# Editing a nanobody against an Ogr/Delta-type zinc finger protein

The starting design is a 118-residue nanobody, modelled with its CDRs and part of its framework against a zinc finger Ogr/Delta-type domain-containing protein from the Bacteroidota/Chlorobiota group. All structures and outcomes here are computer predictions, with no laboratory measurement behind them.

Target (possibly one domain of the protein): MEKLKCKYCGAILDTVLLPPENDWGVEYLMVCMNNECSYYVKGWDWMLEKYNVKASYRYKVNTFHGDDGPLSIRSPLDYTGWVVKKFNEKEGG

Starting nanobody: EVQLQESGGGLVQAGGSLRLSCAASGSIDRYKIFGWYRQAPGKQREVVAVINEDGITNYVDSVKGRFTISRDNAKNTVYLQMNSLKPEDTAVYYCNVAYLSGGIKREWGKGTLVTVSS

In silico complex, binder last:
């Protein structure tokens, strides 16, 4: 059993469903929702220092396209209502 | 299969309140996100609020502090409490559910009209 993990903090990624009309054209993303992730934490500091805005990003994997990258957020609560369990998570794939 | 029926729409004066209900018929036993969407004339349909199985919610900024989504899992019903209504909230409100059934499935209600007069 292998679950996808955040490359910055090692946390297991959550399944985040997307609205039907989304920017990626896919049903869901795998997202690091760990509020202690260094990528996320540094993002808040960077965006405030560099651009004077309250924003950050989380690490995401698009399993439909096989790529990874930032997911922009403006609040620690962004996407939290879209987190779901997918399939039989206790046994993995 | 899931069938959704909205109720509670109507005409209300600005500053007033309405409570929308969305009852799901049939058996829903998988992970679910219930949502309210709205579509004003000539505009694209937008998400208003969502709630997942853990009860965690998200809202569009224009309704934060005024609208509250909640769900009653025993009744398979989701609610939208709309307070401090503005004419800009006038729209057809749609209930939506996303659930797992071999893959991700989505169902929409037929919509309920909310009209907010000034």
């Amino acid at each position: 059993m292998e679950k996808l993990k955040c490359k910055y903090c090692g946390a297991i990624l959550d399944t985040v469903l997307l609205p039907p009309e989304n920017d990626w054209g896919v049903e869901y993303l795998m997202v690091c929702m760990n509020n202690e992730c260094s990528y996320y934490v540094k993002g808040w500091d960077w965006m405030l220092e560099k651009y004077n805005v309250k924003a950050s990003y989380r690490y995401k994997v698009n399993t439909f396209h096989g790529d990874d990258g930032p997911l922009s957020i403006r609040s620690p609560l962004d996407y939290t209502g879209w987190v779901v369990k997918k399939f039989n998570e206790k046994e993995g794939g | 299969e899931v069938q959704l029926q909205e109720s509670g729409g109507g005409l209300v004066q600005a500053g007033g309140s309405l409570r929308l209900s969305c009852a799901a018929s049939g058996s829903i036993d998988r992970y679910k996100i219930f949502g309210w969407y709205r579509q004003a004339p000539g505009k694209q349909r937008e998400v208003v609020a969502v709630i997942n199985e853990d009860g965690i919610t998200n809202y569009v900024d224009s309704v934060k502090g005024r609208f509250t989504i909640s769900r009653d899992n025993a009744k398979n019903t989701v609610y939208l409490q709309m307070n401090s209504l503005k004419p800009e909230d006038t729209a057809v409100y749609y209930c939506n559910v996303a659930y797992l059934s071999g893959g991700i499935k989505r169902e929409w209600g037929k919509g309920t009209l909310v009209t907010v007069s000034s």

Residues are numbered sequentially along each chain, not by an antibody scheme. The nanobody's CDR2 lies along the target's L77–V83 stretch, where N52 and N58 hydrogen-bond to the backbone. Binder residues I33, V47 and V50 surround the target's W82, while Y37, R106 and W108 meet its P20. Salt bridges join binder D61 to target R74 and binder R106 to target E27.

Each step edits the nanobody and is compared with the parent sequence, meaning the best design so far.

1. What follows from I51G, in CDR2, where the isoleucine only grazes the target's G81? The variant is expected to be a much weaker binder, and no reliable pose emerges. So light a contact hardly explains this. Position 51 usually points into a nanobody's core, so glycine probably leaves a cavity and loosens CDR2.

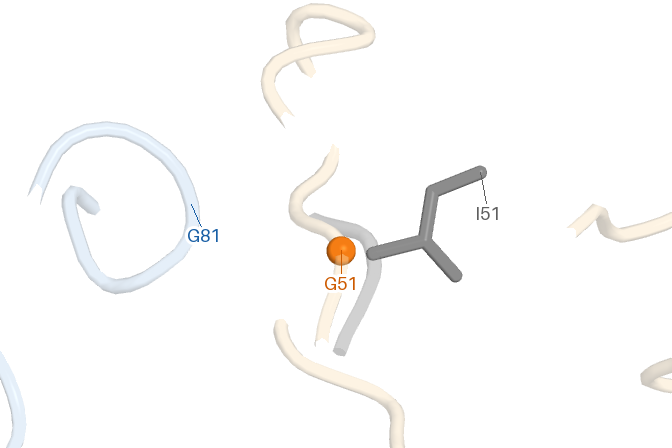
I51G near target G81, with the variant laid onto the earlier pose; the old side chain is gray, the new one orange and target residues blue. Only one of the repeated predictions is pictured each time, with dashes for its possible hydrogen bonds; a bond that most other predictions lack is treated as absent in the text.

2. Binder I56, in CDR2, rests against the target's T80 and G81. How does I56T fare? It is expected to reduce affinity sharply, and the complex has no dependable arrangement. Threonine keeps the branched shape but is smaller and polar, which suggests that this spot needs a larger nonpolar surface.

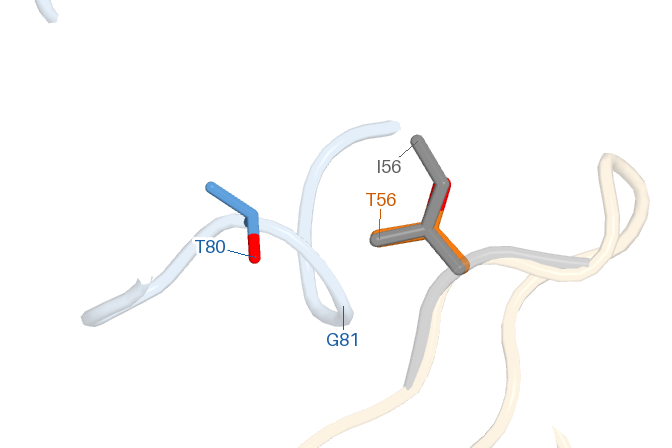
I56T beside target T80 and G81, with the variant laid onto the earlier pose.

3. In CDR2, N52 hydrogen-bonds to the backbone of target T80 and V83 and sits against G81. What does N52M do? The result is expected to be a far weaker binder, with no well-defined placement. Methionine is longer and lacks the amide, so it probably cannot satisfy the backbone groups that asparagine pairs with.

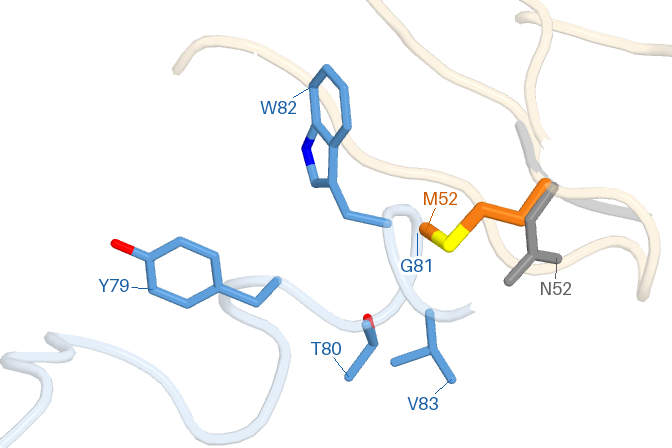
N52M along target Y79 to V83, with the variant laid onto the earlier pose.

4. What comes of I33V/G103R/I104V? In CDR1, I33 contacts the target's L17, W82 and V84; in CDR3, G103 has no lasting contact and I104 meets target L17 and Y28. Together the edits are expected to enhance affinity greatly, and this variant becomes the parent sequence. V33 stays on W82. R103 forms a salt bridge with target E27 as R106 gives up its own, and V104 lies against E27 and hydrogen-bonds to it through the backbone. Binder Y31 now reaches target V84, and binder L100 reaches target Y28. The smaller valines may let the loops settle closer while arginine supplies a matching charge, but no single edit can be credited.

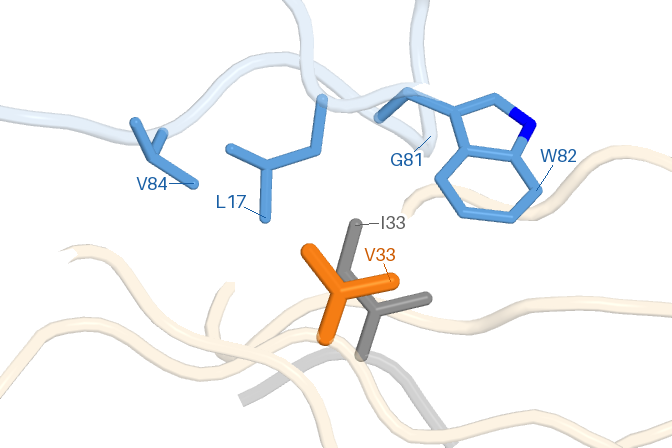
I33V, one of this step's edits, with target L17, G81, W82 and V84.

5. E53, in CDR2, holds no consistent contact with the target. Does E53V matter? It is expected to reduce affinity by a wide margin. Valine finds no steady partner either. Binder Y31 leaves target V84 and K85, and L100 leaves Y28, although binder K32 picks up V84 and N58 gains a hydrogen bond to T80. The effect looks indirect, perhaps through loop shape or the lost charge.

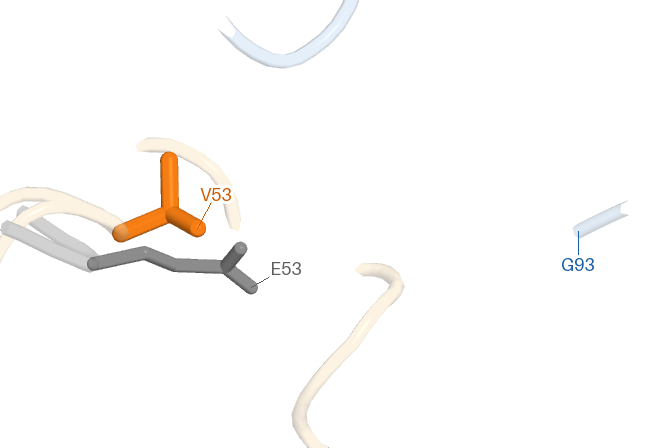
E53V, with target G93.

6. In the current parent sequence, N52 only brushes the target's T80, G81 and V83. What happens with N52W? This is expected to be a much weaker binder, and it cannot be placed with confidence. The large indole probably has no room so close to the target's backbone.

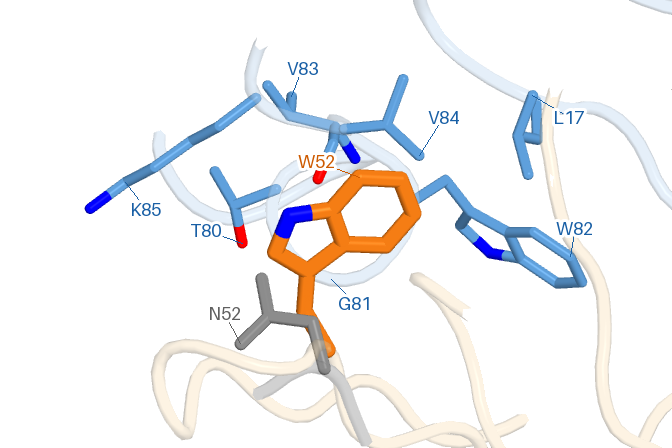
N52W near target L17 and T80 to K85, with the variant laid onto the earlier pose.

7. Binder N58, in CDR2, hydrogen-bonds to the backbone of target L77, T80 and G81. What is the effect of N58I? A steep fall in affinity is expected, and no convincing pose remains. Isoleucine's side chain can neither donate nor accept hydrogen bonds, so it would likely cover those backbone groups while leaving them unpaired.

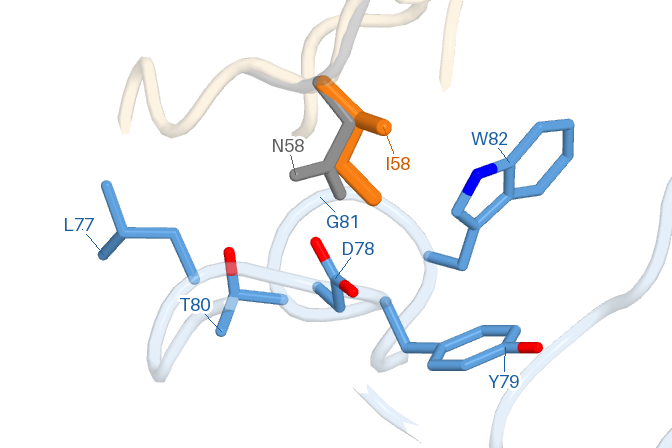
N58I along target L77 to W82, with the variant laid onto the earlier pose.

8. How does E53Y, an aromatic ring in place of the glutamate with no steady target partner, compare? It is expected to be a far weaker binder. Tyrosine just reaches the target's K85, but the pose shifts: binder Y31 loses V84 and K85, and I56 loses G81. Both replacements at 53 remove a negative charge and dislodge Y31, hinting that glutamate supports the arrangement indirectly.

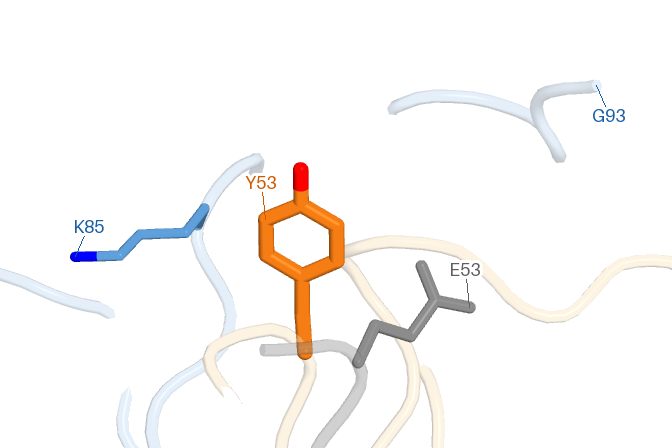
E53Y, with target K85 and G93.

9. Binder I56 touches target T80 and G81, L100 touches Y28, and R106 lies on P20 while hydrogen-bonding to the backbone of L18. What does I56T/L100H/R106H bring? The set is expected to reduce affinity greatly and yields no trustworthy complex. I56T alone did the same in an earlier parent sequence, so it may be enough; the effects of the CDR3 histidines cannot be separated out.

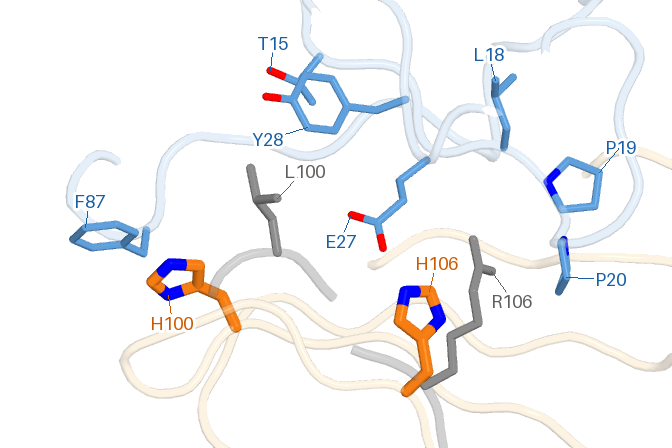
R106H and L100H with target residues including L18, P20, E27 and Y28, the variant laid onto the earlier pose.

10. Y31, in CDR1, lies against the target's V84 and K85. Where does Y31D lead? A much weaker binder is expected. The nanobody adopts a different pose, in which D31 makes a backbone hydrogen bond to target W82. Although a lysine was nearby to pair with, the short, charged side chain apparently cannot replace the ring's broad nonpolar contact.

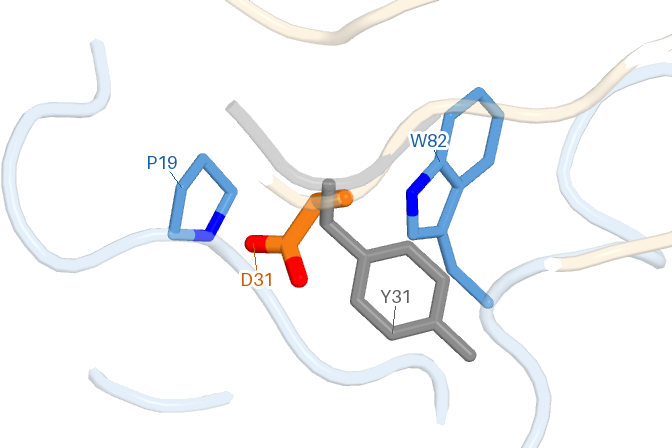
Y31D with target P19 and W82, the old binder laid onto the new pose.

11. In CDR1, D29 sits near the like-charged E91 of the target. What does D29L change? It is expected to reduce affinity, though less severely than the losses above. Leucine removes the repulsion but gains no stable contact. As with E53V, binder Y31 leaves V84 and K85, K32 moves onto V84, and N58 gains a hydrogen bond to T80. Aspartate may do more good in shaping CDR1 than harm through its charge.

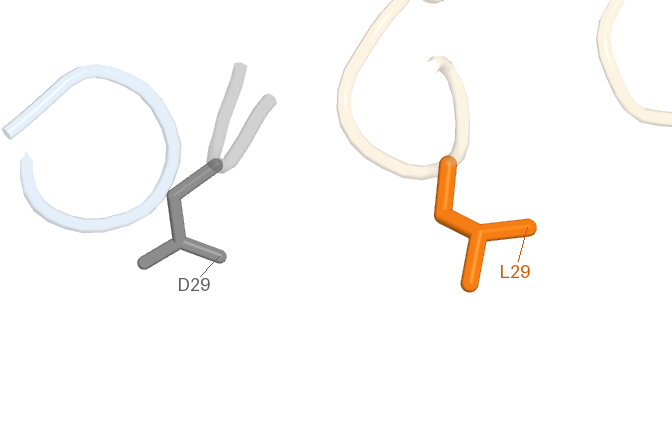
D29L, with the old binder laid onto the new pose and no target residue close enough to be drawn.

12. CDR3's R106 hydrogen-bonds to the backbone of target L18 and rests on P20. How does R106W turn out? It is expected to be a far weaker binder. Tryptophan keeps the hydrogen bond and spreads over target L17, L18, P19, P20 and W82, but the pose shifts. Binder K32 gains V84, and L100 and V104 gain F87, while Y31 loses V84 and K85 and Y37 loses P20. The bulky ring seems to win local contact at the cost of the overall fit.

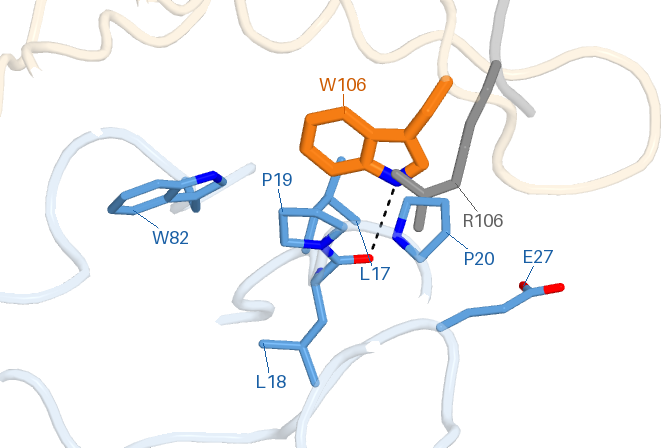
R106W among target L17 to P20, E27 and W82.

13. Binder R103 forms a salt bridge with the target's E27. What results from reversing the charge with R103D? A large drop in affinity is expected. Aspartate has only a marginal contact with target D23, and the pose shifts, taking binder Y31 off V84 and K85 and I56 off G81. Repulsion from this acidic loop is a likely cause, which supports a positive charge at 103.

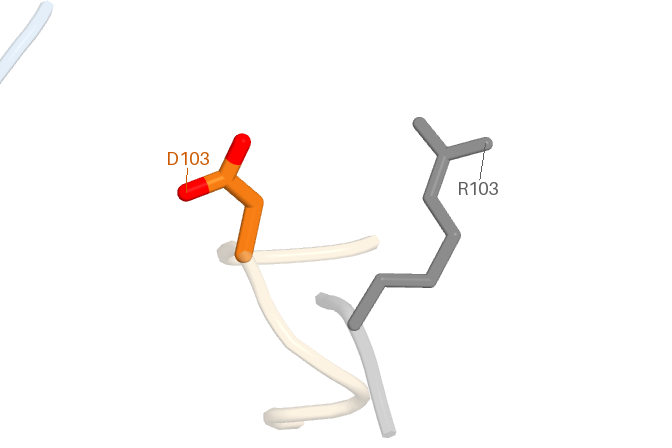
R103D, with the old binder laid onto the new pose and no target residue close enough to be drawn.

14. What about N52Y, where asparagine lightly touches target T80, G81 and V83? This edit is expected to reduce affinity heavily, leaving the binding mode uncertain. Tyrosine has a hydrogen-bonding group, but at the far end of a large ring. With methionine and tryptophan, it points to a site that needs a compact side chain.

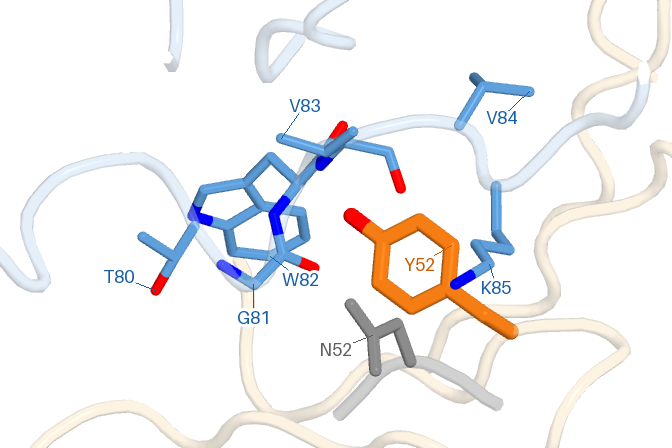
N52Y along target T80 to K85.

15. Binder Y31 contacts target V84 and K85, while N52 skims T80, G81 and V83, and its CDR2 neighbor T57 skims T80. How does Y31I/N52Y/T57V perform? The combination is expected to be a much weaker binder, without a credible pose. N52Y had that effect unaided, so little can be concluded about the other two edits.

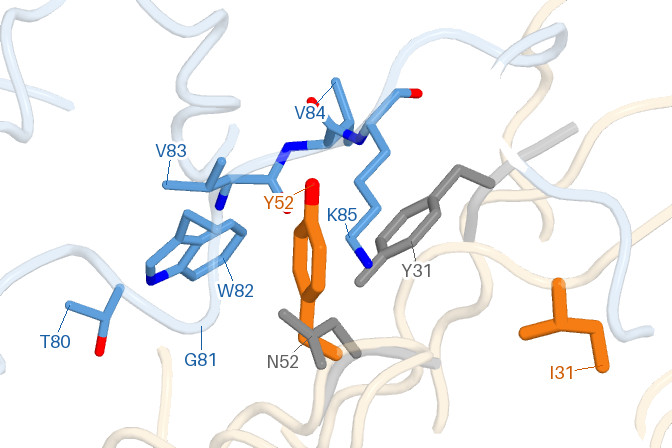
N52Y and Y31I beside target T80 to K85, with the variant laid onto the earlier pose.

16. What does N58L do where the amide binds the backbone of target L77, T80 and G81? Affinity is expected to fall greatly, and no pose is well supported. Leucine is close to asparagine in shape yet fares as isoleucine did, so the missing hydrogen bonds are a likelier cause than the branching.

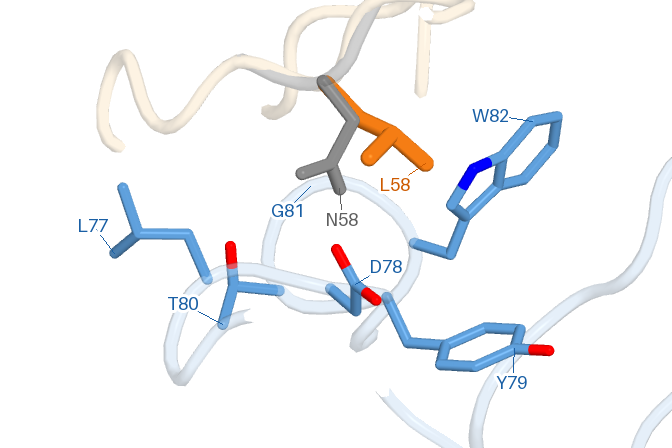
N58L along target L77 to W82, with the variant laid onto the earlier pose.

17. I56L moves the branch point of the side chain that meets target T80 and G81. With what result? The variant is expected to be a stronger binder and becomes the parent sequence. Leucine keeps the T80 contact but not G81, and binder N58 adds a hydrogen bond to the backbone of target Y79. Unlike threonine, leucine preserves nonpolar bulk, and its shape may let CDR2 seat better.

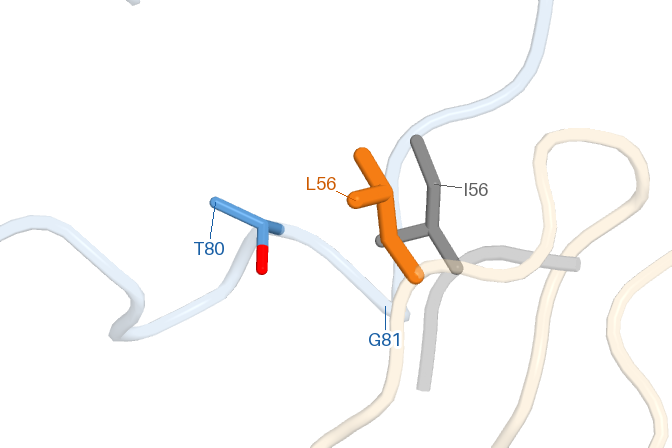
I56L beside target T80 and G81.

18. Binder Y31 now lies on target V84, K85 and F87, L56 lies on T80, and CDR3's Y99 grazes L17. What follows from Y31D/L56N/Y99W? These edits are expected to reduce affinity sharply. In a different pose, D31 makes a backbone hydrogen bond to target W82, while N56 and W99 make only faint contact with K85 and W82, respectively. This echoes Y31D alone, which may account for the loss, though a polar residue at 56 could contribute.

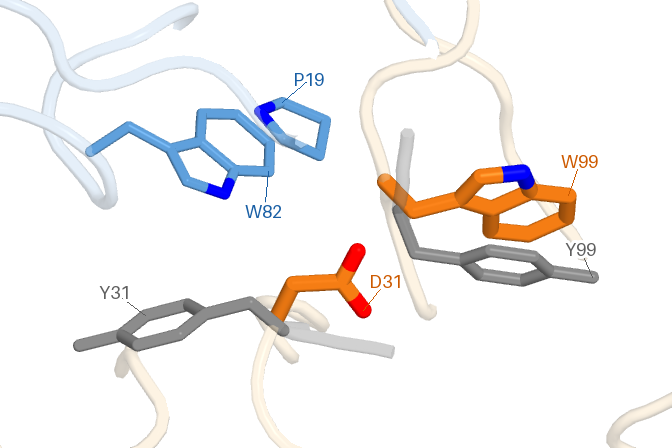
Y31D and Y99W with target P19 and W82, the old binder laid onto the new pose.

The best design is the one from step 17, which carries I33V/I56L/G103R/I104V. It is expected to be a much stronger binder than the start, and its interface is predicted with confidence.

Final nanobody: EVQLQESGGGLVQAGGSLRLSCAASGSIDRYKVFGWYRQAPGKQREVVAVINEDGLTNYVDSVKGRFTISRDNAKNTVYLQMNSLKPEDTAVYYCNVAYLSGRVKREWGKGTLVTVSS

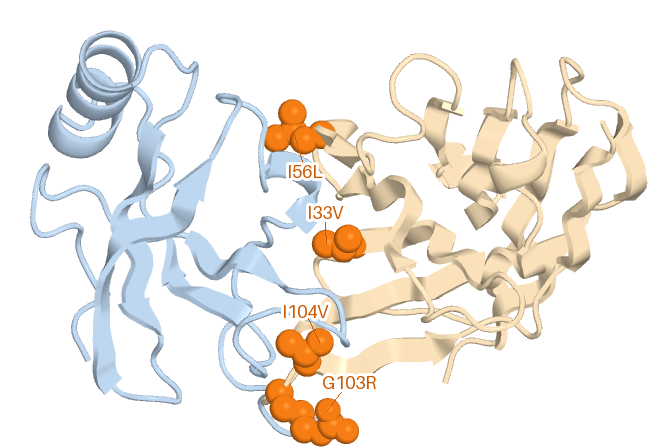
The whole final complex, with the target pale blue, the binder pale orange and the side chains that differ from the start as orange spheres.

The predictions favor a binder that meets the target's L77–V83 backbone with small amides. Asparagine suits both 58, which bonds to L77, Y79, T80 and G81, and 52, which bonds to T80 and V83. Beside them, position 56 does best with leucine on T80. Binder V33, V47 and V50 give target W82 a nonpolar surround, and the ring of Y31 covers target V84, K85 and F87.

On the other flank, the predictions favor arginine at 103 facing target E27, alongside V104, with L100 on target Y28. They also favor keeping R106, which bonds to the L18 backbone and shares P20 with binder Y37. Framework residues R45 and D61 add salt bridges to target E21 and R74, though neither was varied.

The changes they disfavor are bulk at 52 or 106, nonpolar side chains at 58, a small polar residue at 56, and aspartate at 31 or 103. Binder D29, I51 and E53 are also best kept: they make little direct contact, yet every replacement tried is expected to reduce affinity.